Client: What surface does this nanobody cover on its target, the ribonuclease P protein component from Pseudomonadota?

Consultant: It covers a short strand, the loop that follows it, and neighboring loops and helices. All structures and binding effects here are computed predictions, not experimental measurements.

Client: The target sequence is: MFFYFWHRIKGLPIIQQQQLCFPKKNRLLVPSDFQQVFKTGRRQKGAMFTIICTANALPYARLGLAIAKRYIPSAVARNRVRRIIRESFRHYQSILGAVDIVVITQKHLEDLKSACLHKELNQQWQLLRASLNKRS

The starting nanobody, numbered sequentially along its chain, is: QVQLQESGGGLVQPGGSLRLSCAASGSISNILSMGWYRQTPGNQRELVATINNNGSPYYADSLKGRFTISRENAENTVYLQMNSLKPEDTAIYYCKYLTRLGIFGRKEYWGQGTQVTVSS

In silico complex, binder last:
Amino acid sequence: MFFYFWHRIKGLPIIQQQQLCFPKKNRLLVPSDFQQVFKTGRRQKGAMFTIICTANALPYARLGLAIAKRYIPSAVARNRVRRIIRESFRHYQSILGAVDIVVITQKHLEDLKSACLHKELNQQWQLLRASLNKRS
Amino acid sequence: QVQLQESGGGLVQPGGSLRLSCAASGSISNILSMGWYRQTPGNQRELVATINNNGSPYYADSLKGRFTISRENAENTVYLQMNSLKPEDTAIYYCKYLTRLGIFGRKEYWGQGTQVTVSS
């Protein structure tokens, strides 16, 4: 009885498992897919994040995260930053097209408000979309 | 100009096997995926299988278990092993390469096709 009640209170695991709300098809999960983005992608530097982007073989965008422990030592803080990036990506994924994207953290973000992180990410997605539209 | 060459097609009895191969006749770089499509008269080309640059294969649901796609990286050659062939597998088989065009664009290359006929 206490284990069931304990899991229900402590475990918002379905909600905290952002992989279920962020479909597996839109995730970069395999190391070789990350390596391809790093090898062939264009880097777009921001103050807090660097976005690396390259064409993929799919009809939709995928997102990978490279959240460095050296910049964000706390596991709780890293999970918060991952959640913010995934939420931001979901608002833009339909207009980004057939690209694989890796987001890299650039500095300590533990104390920054979510609004500041979202503001930079929104600017970065808009710049990326503009870059995608300039190709012929 | 890059041209794709299919080989390995032909006539085979039901239950038999064929191995298709495809290679580029010119320089081709920045390959995202390679794959096989097939077409019967009066129908659109249908996907058979693809394999991505990382070696991950994908198969059309109707062909699960009978066909195996593979690649050889040094020469960018793609293979389709077709086992337990049935008359309904009779079609023209085309190879397709998908490449990156610039950083964000994509380009398709298609072969001329190779006939596979499964008949007694």

The first round changes S to V at position 33, in CDR1. What happens?

Consultant: Predicted binding is reduced against the reference, meaning the best design so far. Serine only grazes target A57, and with valine the nanobody cannot be placed reliably. So faint a contact hardly explains the loss.

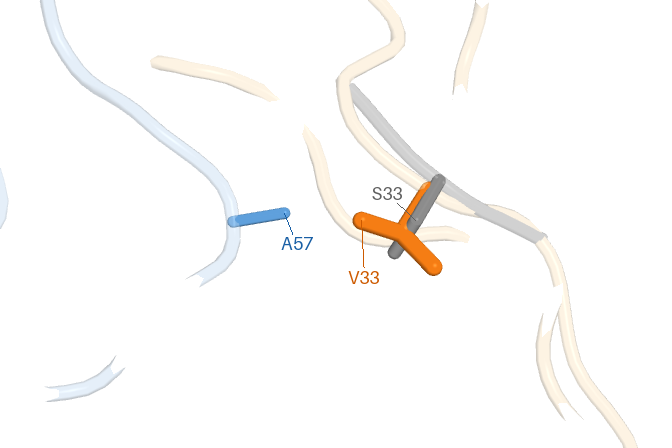
S to V at position 33, laid onto the earlier pose near target A57, with the old side chain gray, the new one orange and target residues blue. Each close-up shows one of several predicted models, with close polar atoms joined by dashes; only those that persist from model to model count as bonds in the text.

Client: What about L to W at position 32 in CDR1, with R to A at position 106 in CDR3?

Consultant: The pair underperforms in silico. Binder L32 rests against target A55 and N56, while binder R106 hydrogen-bonds to the backbone of target N56 and L58 and contacts A98. The variant has no dependable pose, and this round cannot separate the edits.

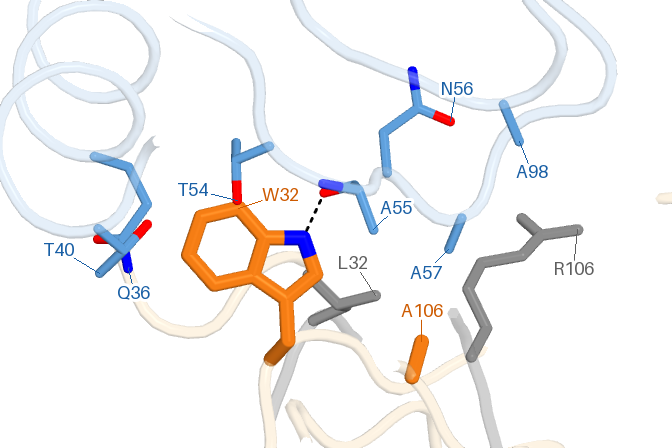
L to W at position 32 and R to A at position 106, with target A55, N56 and A98.

Client: And L to A at position 98, in CDR3?

Consultant: It is predicted to impair binding. Leucine lies against target A57; alanine probably cannot reach that far, and the placement becomes uncertain.

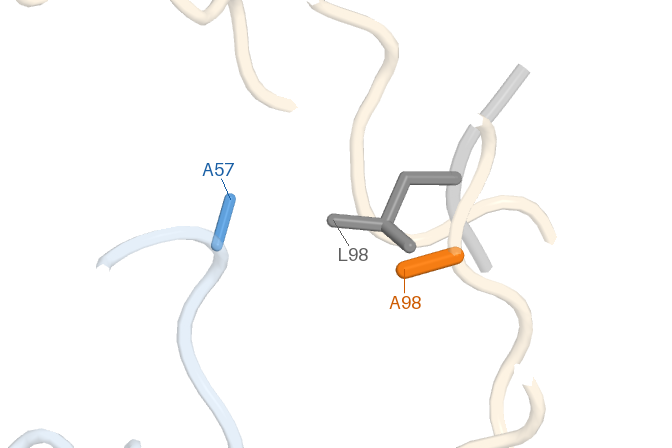
L to A at position 98, with target A57.

Client: What does R to A at position 106 do alone?

Consultant: It scores below the reference, with no convincing complex. Alanine cannot donate arginine's side-chain hydrogen bonds to the backbone of target N56 and L58, which suggests they help secure this pose.

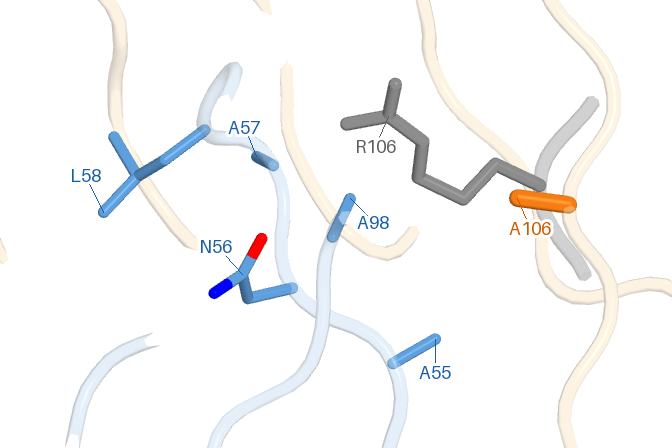
R to A at position 106, with target N56, L58 and A98.

Client: Take R to Y at position 100 with F to V at position 104, both in CDR3.

Consultant: That combination is computed to be unfavorable. Binder R100 meets target T40 and A55, and binder F104 nestles among target R42, C53, L128, S131, L132 and R135. No trustworthy pose remains, and either edit could be responsible.

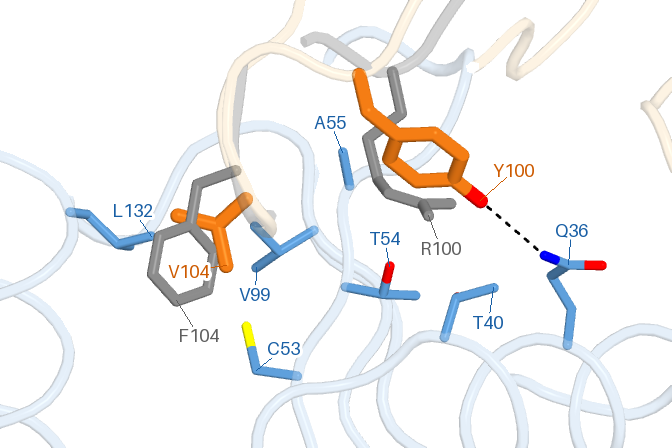
R to Y at position 100 and F to V at position 104, with target T40, C53, A55 and L132.

Client: How about N to G at position 54, in CDR2?

Consultant: Predicted binding is essentially unchanged, so the starting design remains the reference. Asparagine's hydrogen bond to target D33 gives way to a glancing touch on target S32, and binder F104 loses target L128. Neither lost contact appears essential.

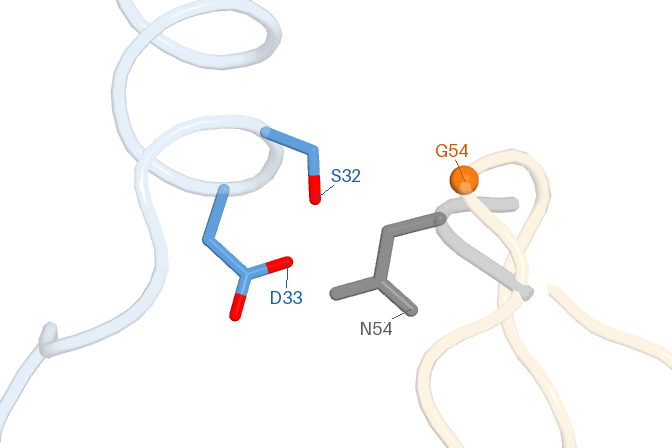
N to G at position 54, with target S32 and D33.

Client: And I to V at position 103, in CDR3?

Consultant: This is predicted to improve binding and becomes the reference. The main-chain hydrogen bond with target A55 survives, packing moves from target R42 to G41, and the binder backbone gains a hydrogen bond to target T54. Binder L32 also picks up target A57. Being one carbon smaller, valine may let the loop settle closer to the strand.

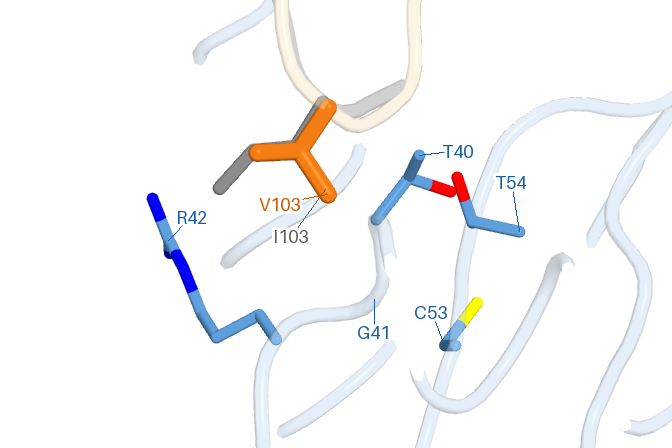
I to V at position 103, with target G41, R42 and T54.

Client: What follows from F to I at position 104?

Consultant: It scores far below the new reference. The ring lies against target R42, C53, S131, L132 and R135, and with isoleucine the docking is unresolved. In this setting, a smaller, branched side chain may fill that patch poorly.

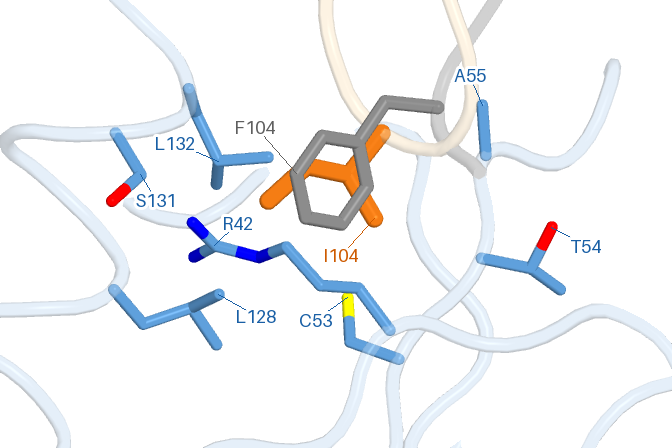
F to I at position 104, with target R42, C53, S131 and L132.

Client: Next door in CDR3, what about G to K at position 105?

Consultant: Predicted binding is reduced. Glycine just brushes target A55, whereas lysine lies against target R135. Repulsion between the two positive charges plausibly outweighs the added contact.

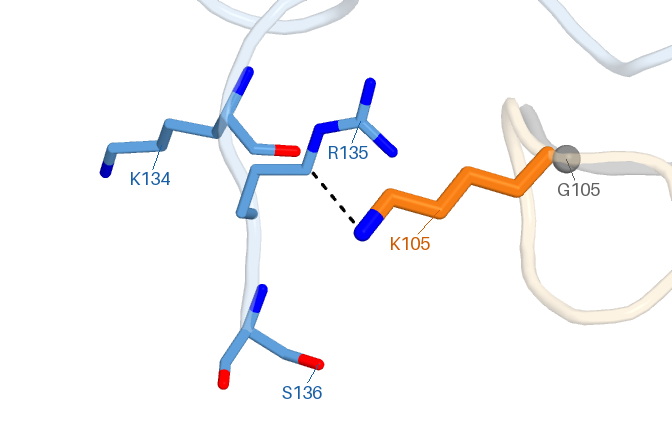
G to K at position 105, with target K134, R135 and S136.

Client: How does R to V at position 100 fare?

Consultant: It is computed to be strongly unfavorable, leaving no reliable placement. Arginine's long side chain reaches target T40 and A55, and valine is probably too short to substitute.

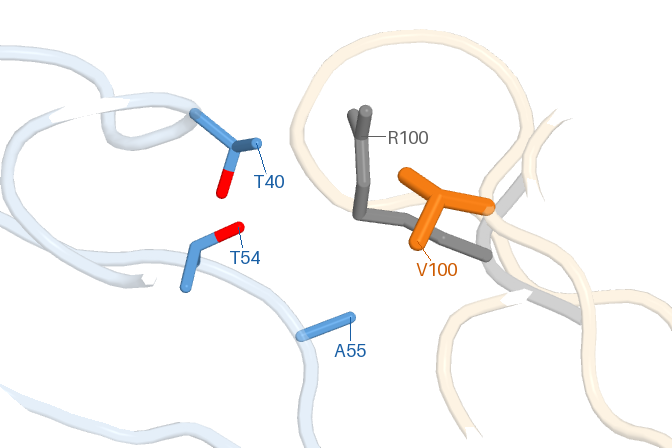
R to V at position 100, with target T40, T54 and A55.

Client: And R to Y at position 100 with G to T at position 105?

Consultant: Together they underperform badly in silico. Arginine's contacts with target T40 and A55, and glycine's light touch on A55, give way to an uncertain complex. A rigid ring or a stiffer loop could be at fault, but neither edit is isolated.

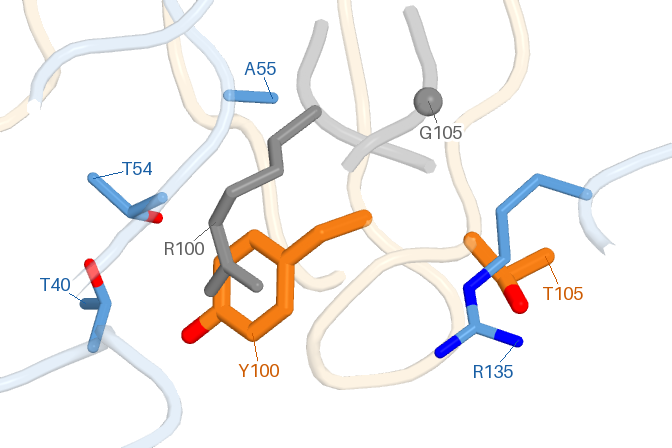
R to Y at position 100 and G to T at position 105, with target T40, A55 and R135.

Client: What about L to E at position 32?

Consultant: Predicted binding is sharply reduced, and no clear pose emerges. Leucine covers target N56 and A57, where partly burying a charged carboxylate would likely be costly.

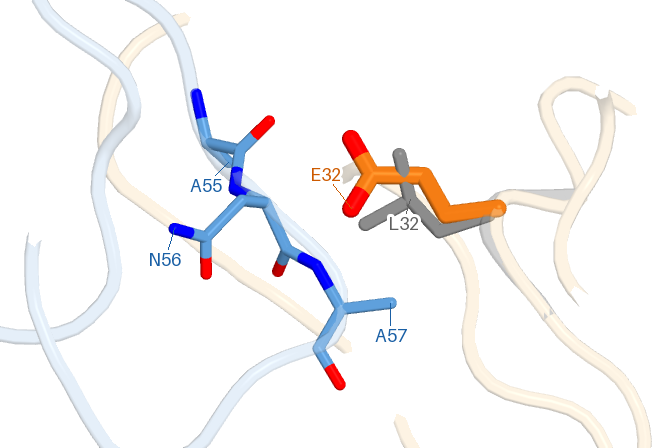
L to E at position 32, laid onto the earlier pose near target A55, N56 and A57.

Client: Suppose F to I at position 104 comes with G to R at position 105.

Consultant: The pair scores above the reference, and both edits carry forward. Isoleucine keeps the ring's contacts with target R42, C53, S131 and L132, though not R135. Position 105 now skims target S131 and K134 instead of A55. The pose shifts: binder L47 in the framework and Y58 in CDR2 reach target P59, and Y58 also meets target Y60. Meanwhile, binder L98 loses target A57, binder R100 loses target T40, and binder R106 loses its hydrogen bond to target N56.

Isoleucine alone is strongly unfavorable, so arginine appears to change its setting, perhaps through that shift. Arginine is never tried alone, and lysine's result suggests positive charge by itself is not enough.

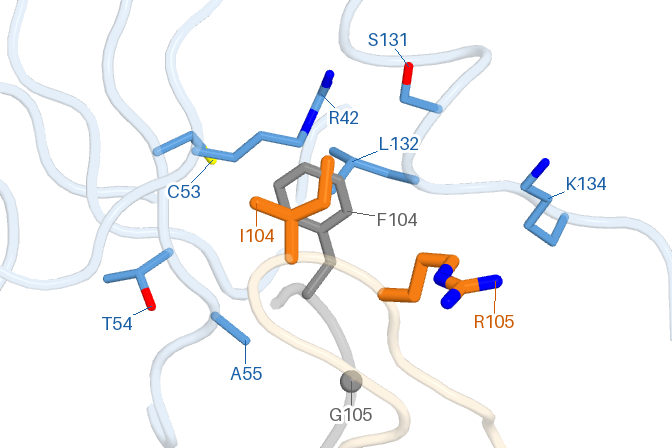
F to I at position 104 and G to R at position 105, with target R42, C53, S131, L132 and K134.

Client: What does N to L at position 52, in CDR2, do?

Consultant: Predicted binding is improved, making this the reference. Asparagine scarcely reaches target A57, while leucine sits against both A57 and L58, a plausible nonpolar match. Binder S33 gains a hydrogen bond to the target A57 backbone, binder T50 meets target P59, and binder Y58 moves from target P59 to L58.

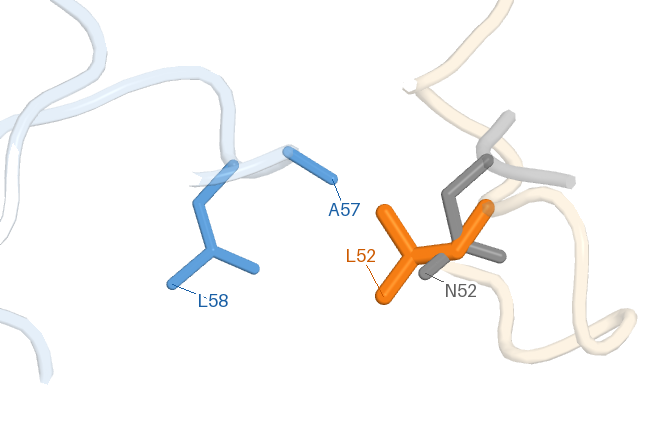
N to L at position 52, with target A57 and L58.

Client: And L to Q at position 98?

Consultant: It is predicted to impair binding severely, with no credible pose. Leucine contacts target A57 again in this reference. Since small alanine and polar glutamine both lose, the position seems to need nonpolar bulk.

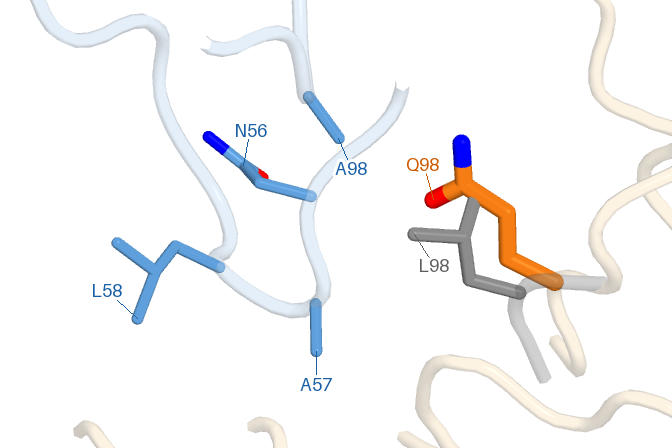
L to Q at position 98, with target N56, A57 and L58.

Client: How about L to I at position 32 with R to F at position 105?

Consultant: That scores far below the reference and cannot be placed with confidence. Binder L32 rests on target A57. Binder R105 by now runs along target L132, K134, R135 and S136, hydrogen-bonding to the K134 backbone. Phenylalanine's ring cannot make that bond, and isoleucine branches differently from leucine; either could matter.

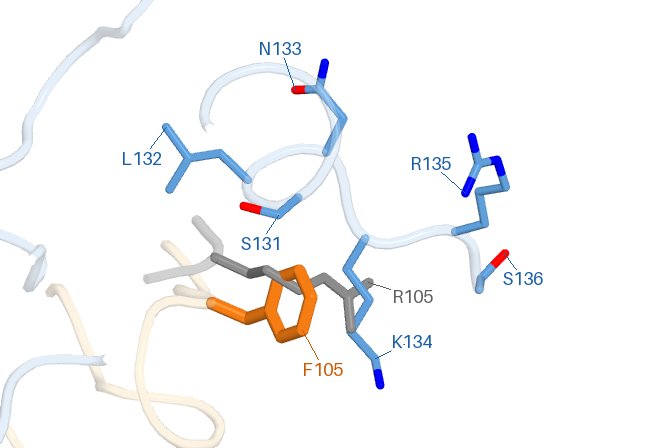
R to F at position 105, with target L132, K134, R135 and S136.

Client: Which design comes out best overall?

Consultant: The one combining N to L at position 52, I to V at position 103, F to I at position 104 and G to R at position 105. It scores far above the start, with moderate confidence in its predicted interface.

Its sequence is: QVQLQESGGGLVQPGGSLRLSCAASGSISNILSMGWYRQTPGNQRELVATILNNGSPYYADSLKGRFTISRENAENTVYLQMNSLKPEDTAIYYCKYLTRLGVIRRKEYWGQGTQVTVSS

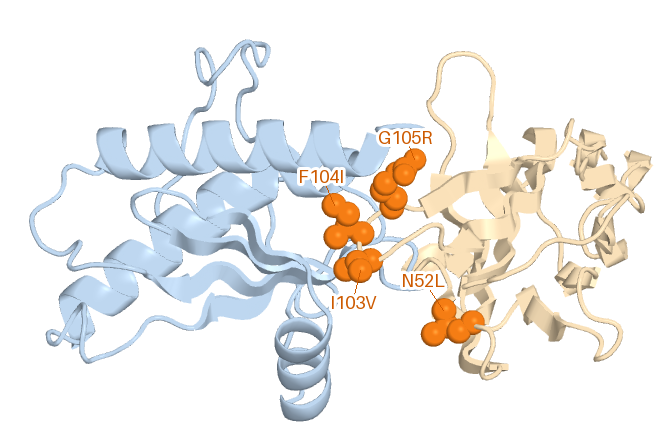
The final complex, with the target pale blue, the binder pale orange and side chains that differ from the start as orange spheres.

Client: So what does this target want from a binder?

Consultant: The predictions favor nonpolar cover for the target loop from A57 to P59: leucines at binder positions 32, 52 and 98, supported by L47, T50 and Y58, with a small, hydrogen-bonding serine at 33.

In CDR3, they favor compact V103, whose backbone bonds to target T54 and A55, and hydrophobic I104 against target C53 and L132, provided binder R105 accompanies it. Arginines at binder positions 100, 105 and 106 offer reach and hydrogen bonds, respectively to target T54, the K134 backbone, and the L96 and A98 backbones.

They disfavor negative charge at binder position 32, valine at 33, a small or polar residue at 98, and short side chains at 100 or 106. Positive charge near target R135 calls for care: lysine at binder position 105 is computed to be unfavorable, and binder K107 already sits close to that arginine.